Mutating a nanobody against exodeoxyribonuclease

The target, exodeoxyribonuclease: MKIATINVNGIREAVGRGFLDWLAEQDADVICVQNLKAKSFELDDSILYPEGYEGYFLDAEQDGFSGVGIYCRKIPKAIMYGLGFPQCDHEARFLQADYDRFSIVSFLMPDGSDYAAKQAFMAQYQEYLSKMARKRREYIICGTWHIAHKTIDLENWADNQATPGFKPEERAWMDQVFGPTGFIDTFREINRDAGEYTWWPKLDQDEPRSRQEGWRIDYQIVGPNLRRHVTDAWIDYDATFSEFAPLFVEYDLTL

The starting nanobody, numbered sequentially along its chain like the target: EVQLVESGGGTVQPGGSLRLSCEVSGTTVGSRSMGWDRQAPGKQRELVATITSGGKTDYADSVKGRFAISRDKDKNTVYLEMNNLKPEDTAVYYCDVRRRVSLDRTLVLSWGQGTQVTVSS

This is the structural model for those sequences.
């Protein structure tokens, strides 16, 4: 089973930069998308109903803001829209597709432009993550967490210790998620190399991403029982339709 | 700036052995995927061996069972042990830093100037 996650950072801009051509080439079983910045009723059928996928979307109340989606080759048993807490649901940050043995989530953390709101979200979201980790149901939670976990996860870590996304309390929060809470960073189960990034905040379009300062802020996280099922992971650096790159993870599981 | 300096090349008879070394500066050997490539005269550059930051190794079919890639984190050095050398192993050997950039594609980010290996009677 192959799962991709990609922050499109505006779906109309991403389409204008080749997102639909990229999507048509994918054989992934599930593609999680974040940050559409558009209402789904405003989008063309080519975005909503791409060949070979069923599309599910959650729109934010605010126009041009947030939003998450999931493209599924196999129709899920159920879709859960949000978590039942107001900030998450009104901002359209959590969309869950339920299959027989596990659930797949498209998730978008607040970016920290309002840092107090991000901190409040993180505190409340940790309670939900702790509950998910104790359930019998297994979760694969994909998306943009807007946190670089460790110094290896960004190029210029020393200068960013006061920057939202790399503050000590944000890193400690991720330590809690991957430690006592018990979720697994699937990318780091496969790839421990420095220089692996999913986002370039100051992307120079005229230069290769591999020579630019980046951050790894996109993850697929799983509960501890799925650790042994992670077989491969990579970042698609050739997909240039967004300031983010797609993260792929392969599992020896079936939907 | 990452710099790679290869050494240990030379001339050997068929069936002989050599050990290539690659001294690395500007990064740590344990934090990057590393490899050895070779280029024979008039031929395309080809992958020989790789080692991931986690220590997983892989080899080209033409050298599998004869060559071994390894590293020494204390010396910040990558090695290629070459055994049972054949005339077709004659090439310039390059040490490199690599990144997987898609499902099937790997990009060489940096490489050294190379070391000559000649296998002749």
């Amino acid at each position: 089973m192959k799962i991709a996650t990609i922050n499109v950072n505006g779906i109309r801009e991403a389409v204008g930069r080749g997102f639909l051509d990229w999507l048509a080439e994918q054989d992934a079983d599930v593609i999680c998308v974040q940050n559409l910045k558009a209402k789904s009723f405003e989008l063309d059928d080519s975005i909503l109903y791409p060949e070979g996928y069923e599309g599910y979307f959650l729109d934010a109340e605010q126009d041009g803001f947030s939003g998450v989606g999931i493209y599924c080759r196999k129709i899920p048993k159920a879709i859960m829209y949000g978590l039942g807490f107001p900030q998450c649901d009104h901002e359209a940050r959590f969309l869950q597709a339920d299959y027989d043995r596990f659930s797949i989530v498209s998730f978008l953390m607040p970016d920290g432009s309002d840092y107090a709101a991000k901190q409040a979200f993180m505190a409340q979201y940790q309670e939900y993550l702790s509950k998910m980790a104790r359930k019998r149901r297994e979760y694969i939670i994909c998306g943009t967490w807007h946190i670089a976990h460790k110094t290896i996860d960004l190029e210029n870590w020393a200068d960013n210790q006061a920057t939202p996304g790399f503050k000590p309390e944000e890193r400690a929060w991720m330590d809690q998620v991957f430690g006592p809470t018990g979720f697994i960073d699937t990318f780091r189960e496969i790839n421990r190399d420095a220089g692996e990034y999913t986002w370039w905040p100051k992307l120079d379009q005229d230069e290769p991403r591999s020579r630019q300062e980046g951050w790894r802020i996109d993850y697929q996280i799983v509960g501890p029982n799925l650790r042994r099922h992670v077989t491969d992971a990579w970042i698609d650096y050739d997909a240039t339709f967004s300031e983010f790159a797609p993260l792929f993870v392969e599992y020896d599981l079936t939907l | 700036e990452v710099q790679l300096v290869e050494s240990g090349g030379g001339t050997v008879q068929p069936g002989g052995s050599l050990r290539l070394s690659c001294e690395v500066s500007g990064t740590t050997v344990g934090s990057r995927s590393m490899g050895w490539d070779r280029q024979a005269p008039g031929k395309q550059r080809e992958l020989v061996a790789t080692i991931t930051s986690g220590g997983k190794t892989d080899y080209a079919d033409s050298v599998k069972g004869r060559f071994a890639i390894s590293r020494d984190k204390d010396k910040n050095t990558v090695y290629l042990e070459m055994n049972n050398l054949k005339p077709e192993d004659t090439a310039v050997y390059y040490c490199d830093v690599r990144r997987r950039v898609s499902l099937d594609r790997t990009l060489v980010l940096s490489w050294g100037q190379g070391t000559q290996v000649t296998v002749s009677s």

All structures and binding effects described here come from computation, and none from measurement.

Problem: In round 1, what happens when the nanobody's CDR1 takes R32E and S33Y?

Solution: The predicted effect is strongly negative. In the starting design, R32 rests against target A194 and hydrogen-bonds to its backbone, while S33 bonds to target D193 through both backbone and side chain. The variant has no reliable binding pose. Glutamate brings negative charge toward an acidic loop, and tyrosine is probably too long to bond as serine does, so either could be responsible.

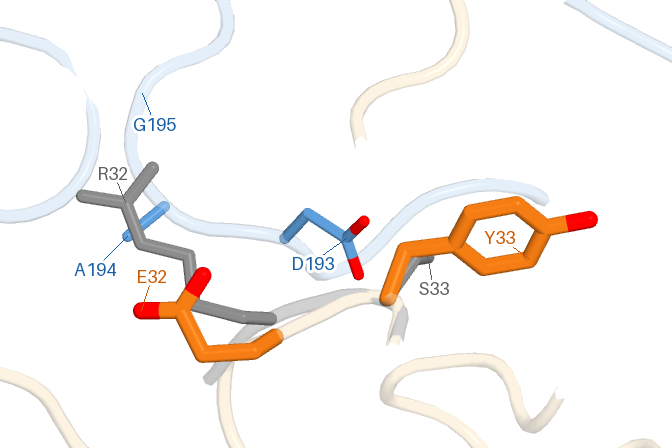
R32E and S33Y overlaid on the earlier pose near target D193 and A194, with old side chains gray, new ones orange and target residues blue. These views use one predicted model apiece and draw its polar contacts as dashes; the discussion ignores those that don't recur across predictions.

Problem: Round 2 pairs S53T in CDR2 with L109K in CDR3. How does the design fare?

Solution: The pair has a large negative predicted effect. S53 sits against target D193, hydrogen-bonding to its backbone and side chain, whereas L109 only grazes target S210. After the change, the nanobody cannot be placed with confidence. Threonine keeps the hydroxyl, but its extra methyl may crowd a close fit. The new lysine charge could also contribute.

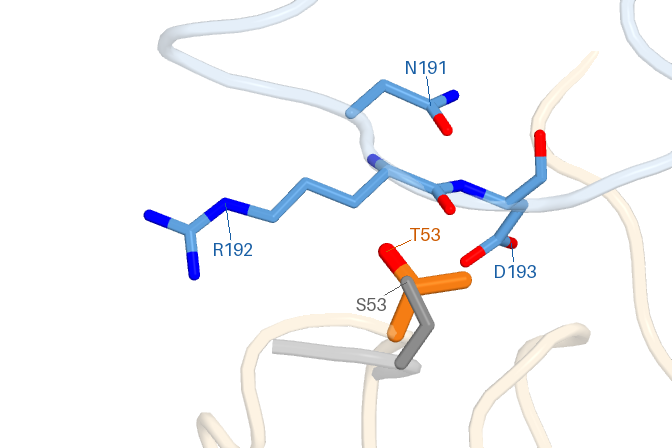
S53T overlaid on the earlier pose near target R192 and D193.

Problem: What do R100K and L103W, both in CDR3, do in round 3?

Solution: Their predicted effect is sharply negative. R100 forms a salt bridge with target D232, and both R100 and L103 lie against W234 on the same target strand. The variant's pose is uncertain. Lysine preserves the charge but lacks arginine's reach and flat tip, and a bulky tryptophan may not fit beside W234.

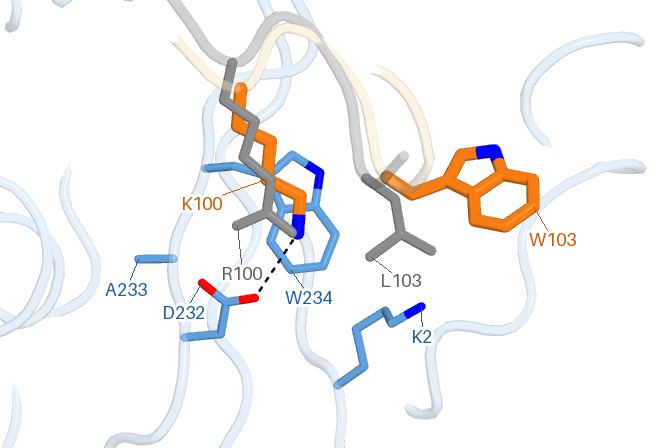
R100K and L103W with target D232 and W234.

Problem: Round 4 brings S31G to CDR1 and G54I to CDR2. What follows?

Solution: The predicted effect is strongly positive. Position 31 keeps its backbone-to-backbone hydrogen bond with target A194, which needs no side chain. At position 54, glycine only brushes target R192, but isoleucine packs against both I190 and R192. Burying nonpolar surface there is a plausible source of the gain, although this round cannot separate the mutations. Both are carried forward in the best design so far.

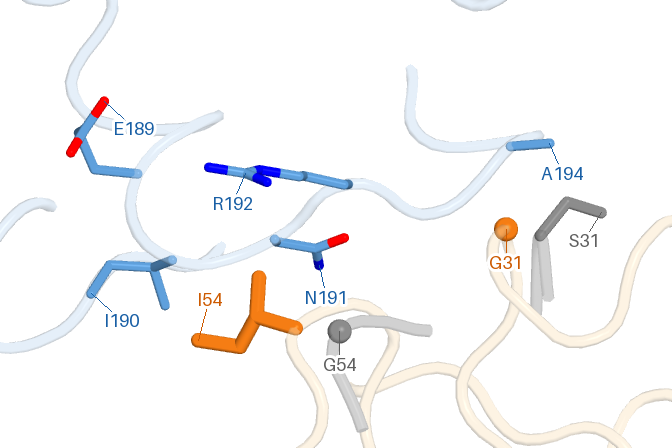
S31G and G54I with target I190, R192 and A194.

Problem: How does CDR3 respond to R100M and R105Y in round 5?

Solution: Against the best design so far, the predicted effect is heavily negative. R100 and R105 form salt bridges with target D232 and D238 respectively, and no dependable pose emerges without them. Methionine might still cover target W234 and tyrosine can donate a hydrogen bond, but neither offers these aspartates a positive charge.

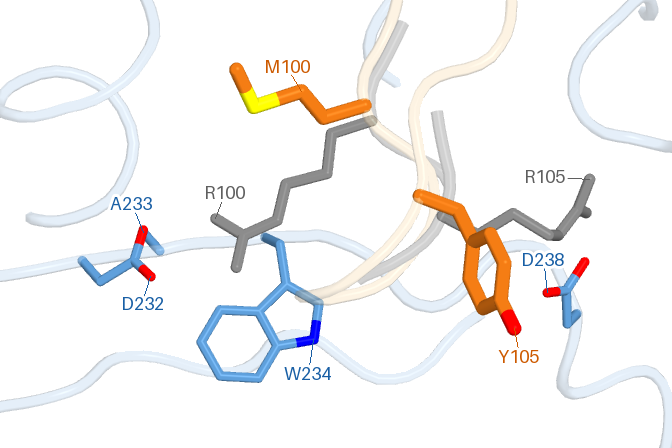
R100M and R105Y overlaid on the earlier pose near target D232, W234 and D238.

Problem: In round 6, what comes of R100I and S102W in CDR3?

Solution: A large negative effect is predicted. Isoleucine cannot reproduce R100's salt bridge with target D232. S102 lies lightly against target W234, I235, D236 and D238, where there may be little room for tryptophan. The variant has no clear pose, so both explanations remain inferences.

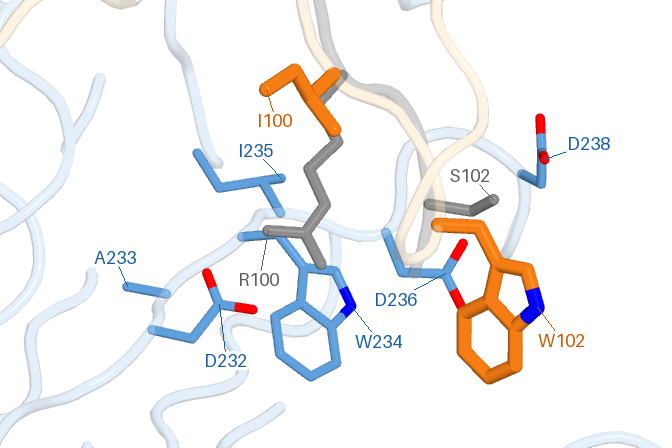
R100I and S102W overlaid on the earlier pose near target D232, W234, D236 and D238.

Problem: Round 7 restores serine in CDR1 with G31S and adds L109F in CDR3. What is the result?

Solution: The predicted effect is plainly negative. Residue 31 keeps its backbone bond to target A194, and phenylalanine at 109 makes only the same glancing contact with target R211 as leucine. The contacts do not explain the decline. Glycine may suit the shape of CDR1 better, but L109F could equally be the cause.

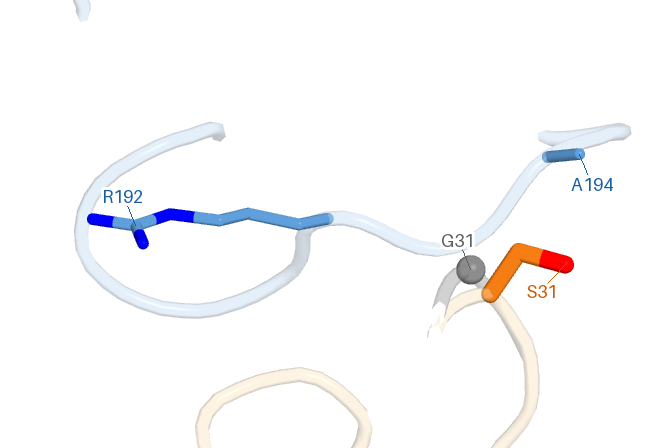
G31S with target R192 and A194.

Problem: What is the effect of R99S with L103E, both in CDR3, in round 8?

Solution: It is predicted to be strongly negative. R99 hydrogen-bonds to the backbones of target G195 and S210 and packs against G195, E196 and Y237, while L103 rests on target W234. The variant lacks a trustworthy pose. Serine is probably too short to link the segments that arginine spans, and glutamate puts charge at a formerly nonpolar contact.

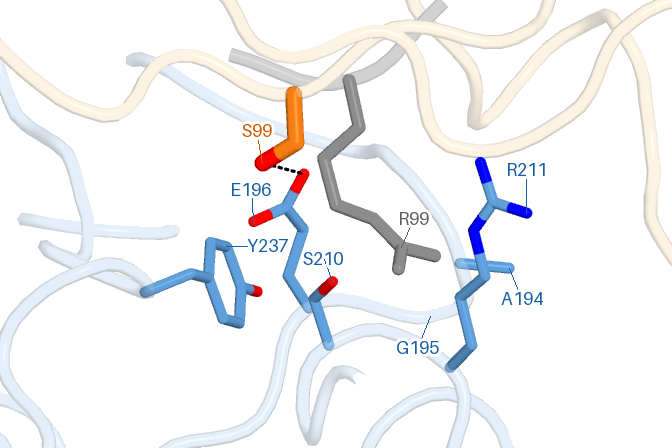
R99S with target G195, E196, S210 and Y237.

Problem: Round 9 tests R105K and L107Q in CDR3. How do they do?

Solution: The predicted effect is negative by a wide margin. R105 pairs with target D238, and L107 just skims target S210 and R211. With both replaced, the binding arrangement becomes uncertain. Lysine may miss the geometry of arginine's salt bridge, or the polar glutamine may alter how the loop sits.

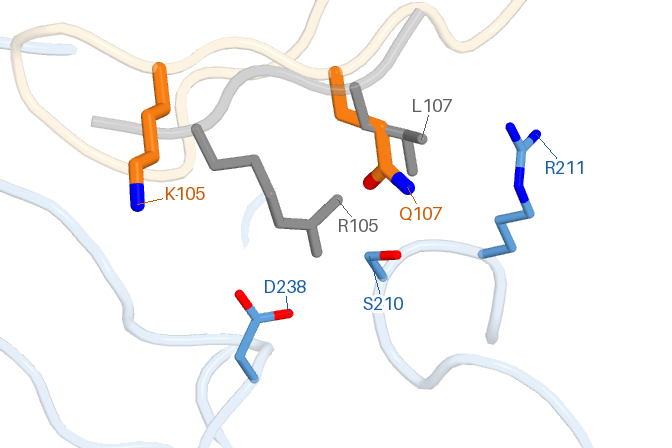
R105K and L107Q overlaid on the earlier pose near target S210, R211 and D238.

Problem: What happens in round 10, with S53H in CDR2 and R100F in CDR3?

Solution: Here the predicted effect is severely negative. S53 nestles against target R192 and D193, bonding to both backbones and to the aspartate side chain, and R100 holds target D232 and W234. No convincing pose is found for the variant. Histidine is probably too large for serine's niche, and phenylalanine, though able to stack on tryptophan, cannot form a salt bridge.

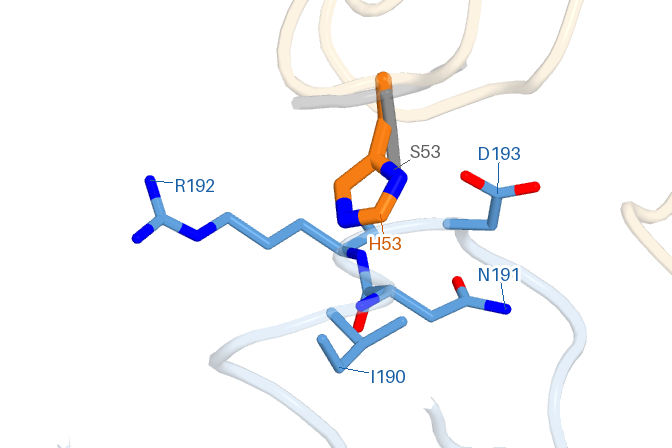
S53H overlaid on the earlier pose near target R192 and D193.

Problem: In round 11, how do I54L in CDR2 and S102I in CDR3 affect the design?

Solution: Together they have a large negative predicted effect. I54 packs against target I190 and R192, and S102 lightly meets the target stretch around W234 and D236. The new pose is unreliable. Leucine branches at a different carbon from isoleucine and may fit less well. Alternatively, position 102 may lack room, since both larger residues tried there appear in poorly ranked variants.

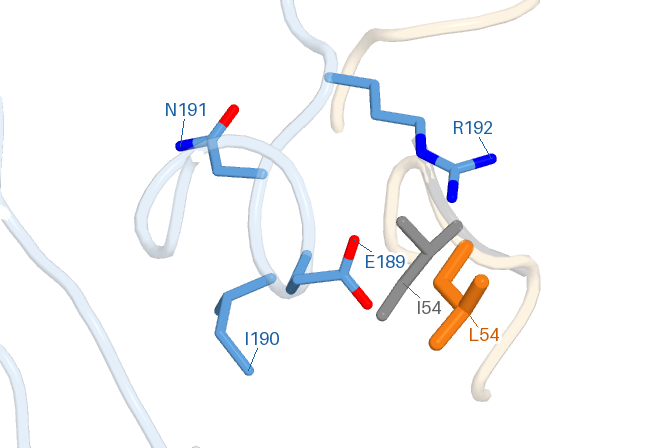
I54L overlaid on the earlier pose near target I190 and R192.

Problem: Round 12 combines K56N in CDR2 with L103E in CDR3. What does this pairing do?

Solution: Its predicted effect is clearly positive. Position 56 has no consistent target contact before or after. E103 still packs on target W234, as leucine does, and adds a salt bridge with target K2. That bridge may outweigh repulsion from the nearby target D27 and E250, though an indirect benefit from K56N is possible. Because L103E is tolerated here, R99S becomes the likelier cause of the loss in round 8. K56N and L103E both join the best design so far.

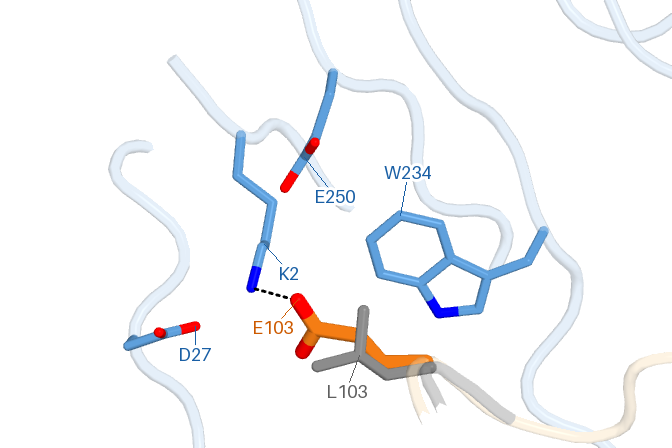
L103E with target K2, D27, W234 and E250.

Problem: What do G31N in CDR1 and V101F in CDR3 bring in round 13?

Solution: The predicted effect, relative to the updated design, is strongly negative. G31 and V101 make backbone-to-backbone hydrogen bonds with target A194 and Y237 respectively, and V101 also packs against Y237. The variant cannot be positioned reliably. Such bonds require the chains to approach closely, which a larger side chain at either site could prevent.

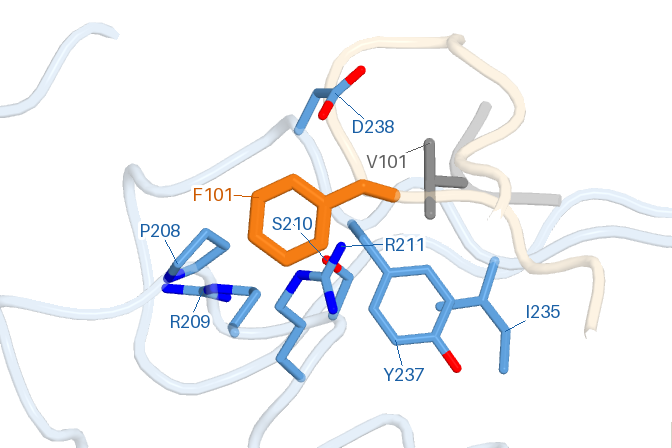
V101F overlaid on the earlier pose near target I235, Y237 and D238.

Problem: Round 14 puts R99W and L109D into CDR3. How does that turn out?

Solution: The effect is large and negative in the prediction. R99 reaches the backbones of target G195 and S210, whereas L109 makes only faint contact with target R211. The resulting pose is doubtful. A rigid tryptophan is unlikely to reproduce arginine's hydrogen bonds, and any attraction between aspartate and R211 is not enough to rescue the pair.

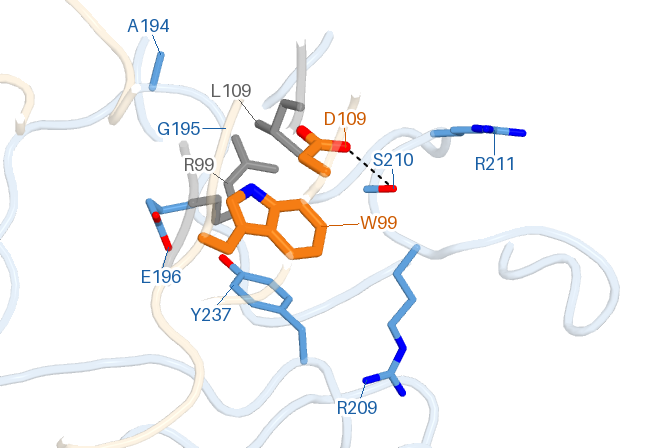
R99W and L109D with target G195, S210, R211 and Y237.

Problem: In round 15, what follows from I54R in CDR2 and R98G in CDR3?

Solution: The predicted effect is steeply negative. I54 covers target I190 and R192, R98 sits at the fringe of target D193, and the variant has no well-defined pose. Arginine at 54 would bring like charge toward R192. Glycine at 98 removes a positive charge near D193 and may loosen the base of CDR3.

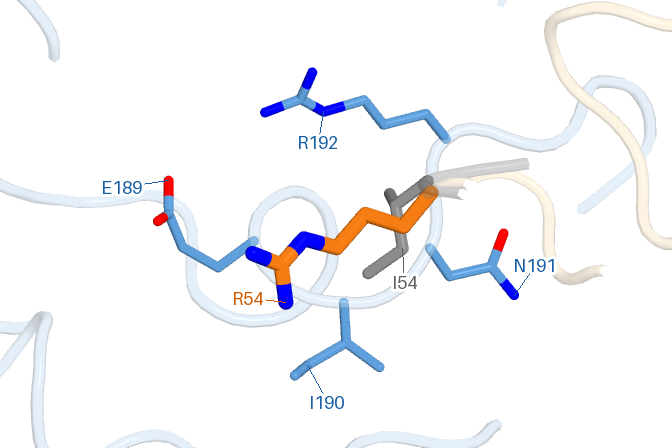
I54R overlaid on the earlier pose near target I190 and R192.

Problem: How do S53I in CDR2 and V101F in CDR3 perform in round 16?

Solution: Their combined predicted effect is strongly negative. Isoleucine lacks the hydroxyl that S53 offers to the target's R192 and D193, and phenylalanine may disturb V101's close fit against target Y237. No credible pose remains. V101F has now accompanied a large loss with each of its partners, which casts suspicion on it without isolating it.

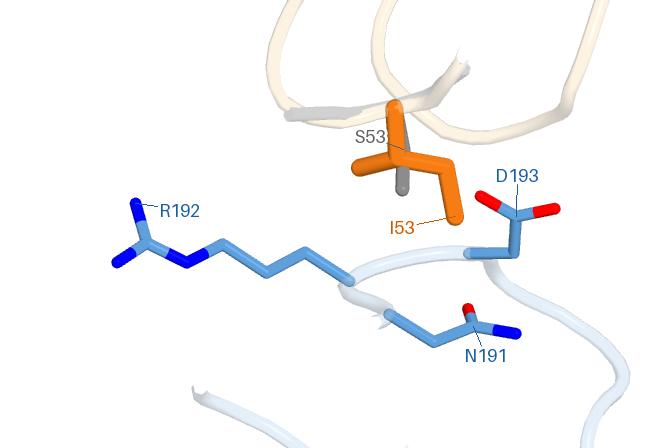
S53I overlaid on the earlier pose near target R192 and D193.

Problem: What do the neighboring CDR3 mutations R98K and R99L do in round 17?

Solution: They have a large negative predicted effect, and the pose is unresolved. R98 makes only marginal contact with target D193, and lysine retains its charge. Leucine, however, cannot make R99's side-chain hydrogen bonds to target G195 and S210. That makes R99L the stronger suspect, consistent with the serine and tryptophan variants at this position.

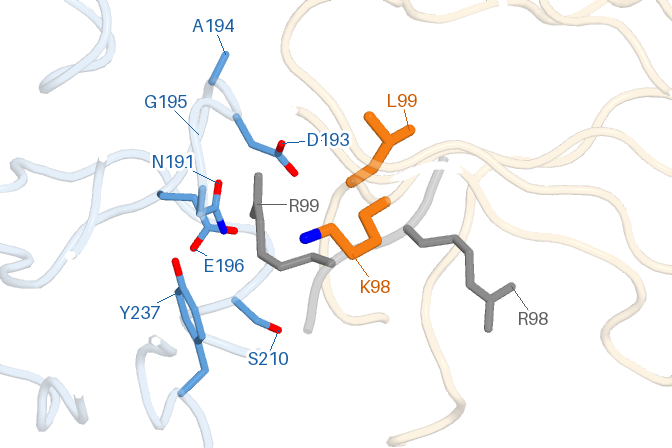
R98K and R99L overlaid on the earlier pose near target D193, G195, S210 and Y237.

The best design overall comes from round 12 and carries S31G, G54I, K56N and L103E. Its predicted binding is far better than that of the start, with moderate confidence in the modelled interface.

Its sequence: EVQLVESGGGTVQPGGSLRLSCEVSGTTVGGRSMGWDRQAPGKQRELVATITSIGNTDYADSVKGRFAISRDKDKNTVYLEMNNLKPEDTAVYYCDVRRRVSEDRTLVLSWGQGTQVTVSS

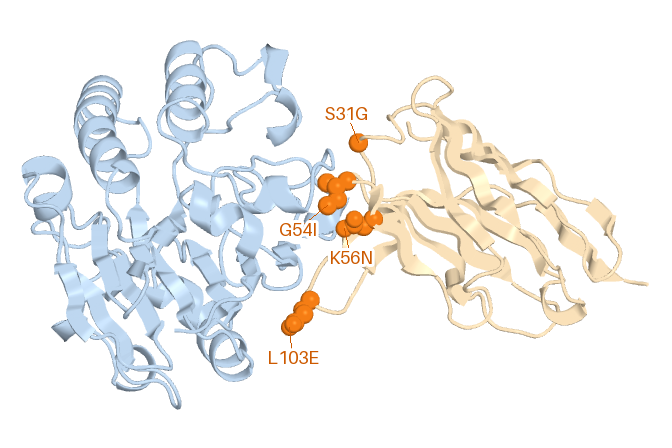
The whole final complex, with the target pale blue, the nanobody pale orange and the side chains that differ from the start as orange spheres.

What does this target want from a binder? Along its loop from R192 to E196, the predictions favor small residues and precise hydrogen bonds: the nanobody's G31 and R32 at target A194, and its serines 33 and 53 at target D193. Next to these, isoleucine at binder position 54 supplies nonpolar packing against target I190 and R192.

In CDR3, the predictions favor arginine at 99 to link the target's G195 and S210 backbones, and at 100 and 105 to pair with target D232 and D238. A compact valine at 101 suits target Y237, and glutamate at 103 can rest on target W234 while reaching K2. The backbone of binder V108 adds a hydrogen bond to target R211.

The predictions argue against enlarging binder positions 31, 33, 53, 101 and 102, and against replacing the interface arginines, even with lysine at 100 or 105. Since every mutation is tested with a partner, these preferences are inferred from pairs. The gains come from variants that add a contact while preserving the existing hydrogen bonds and salt bridges.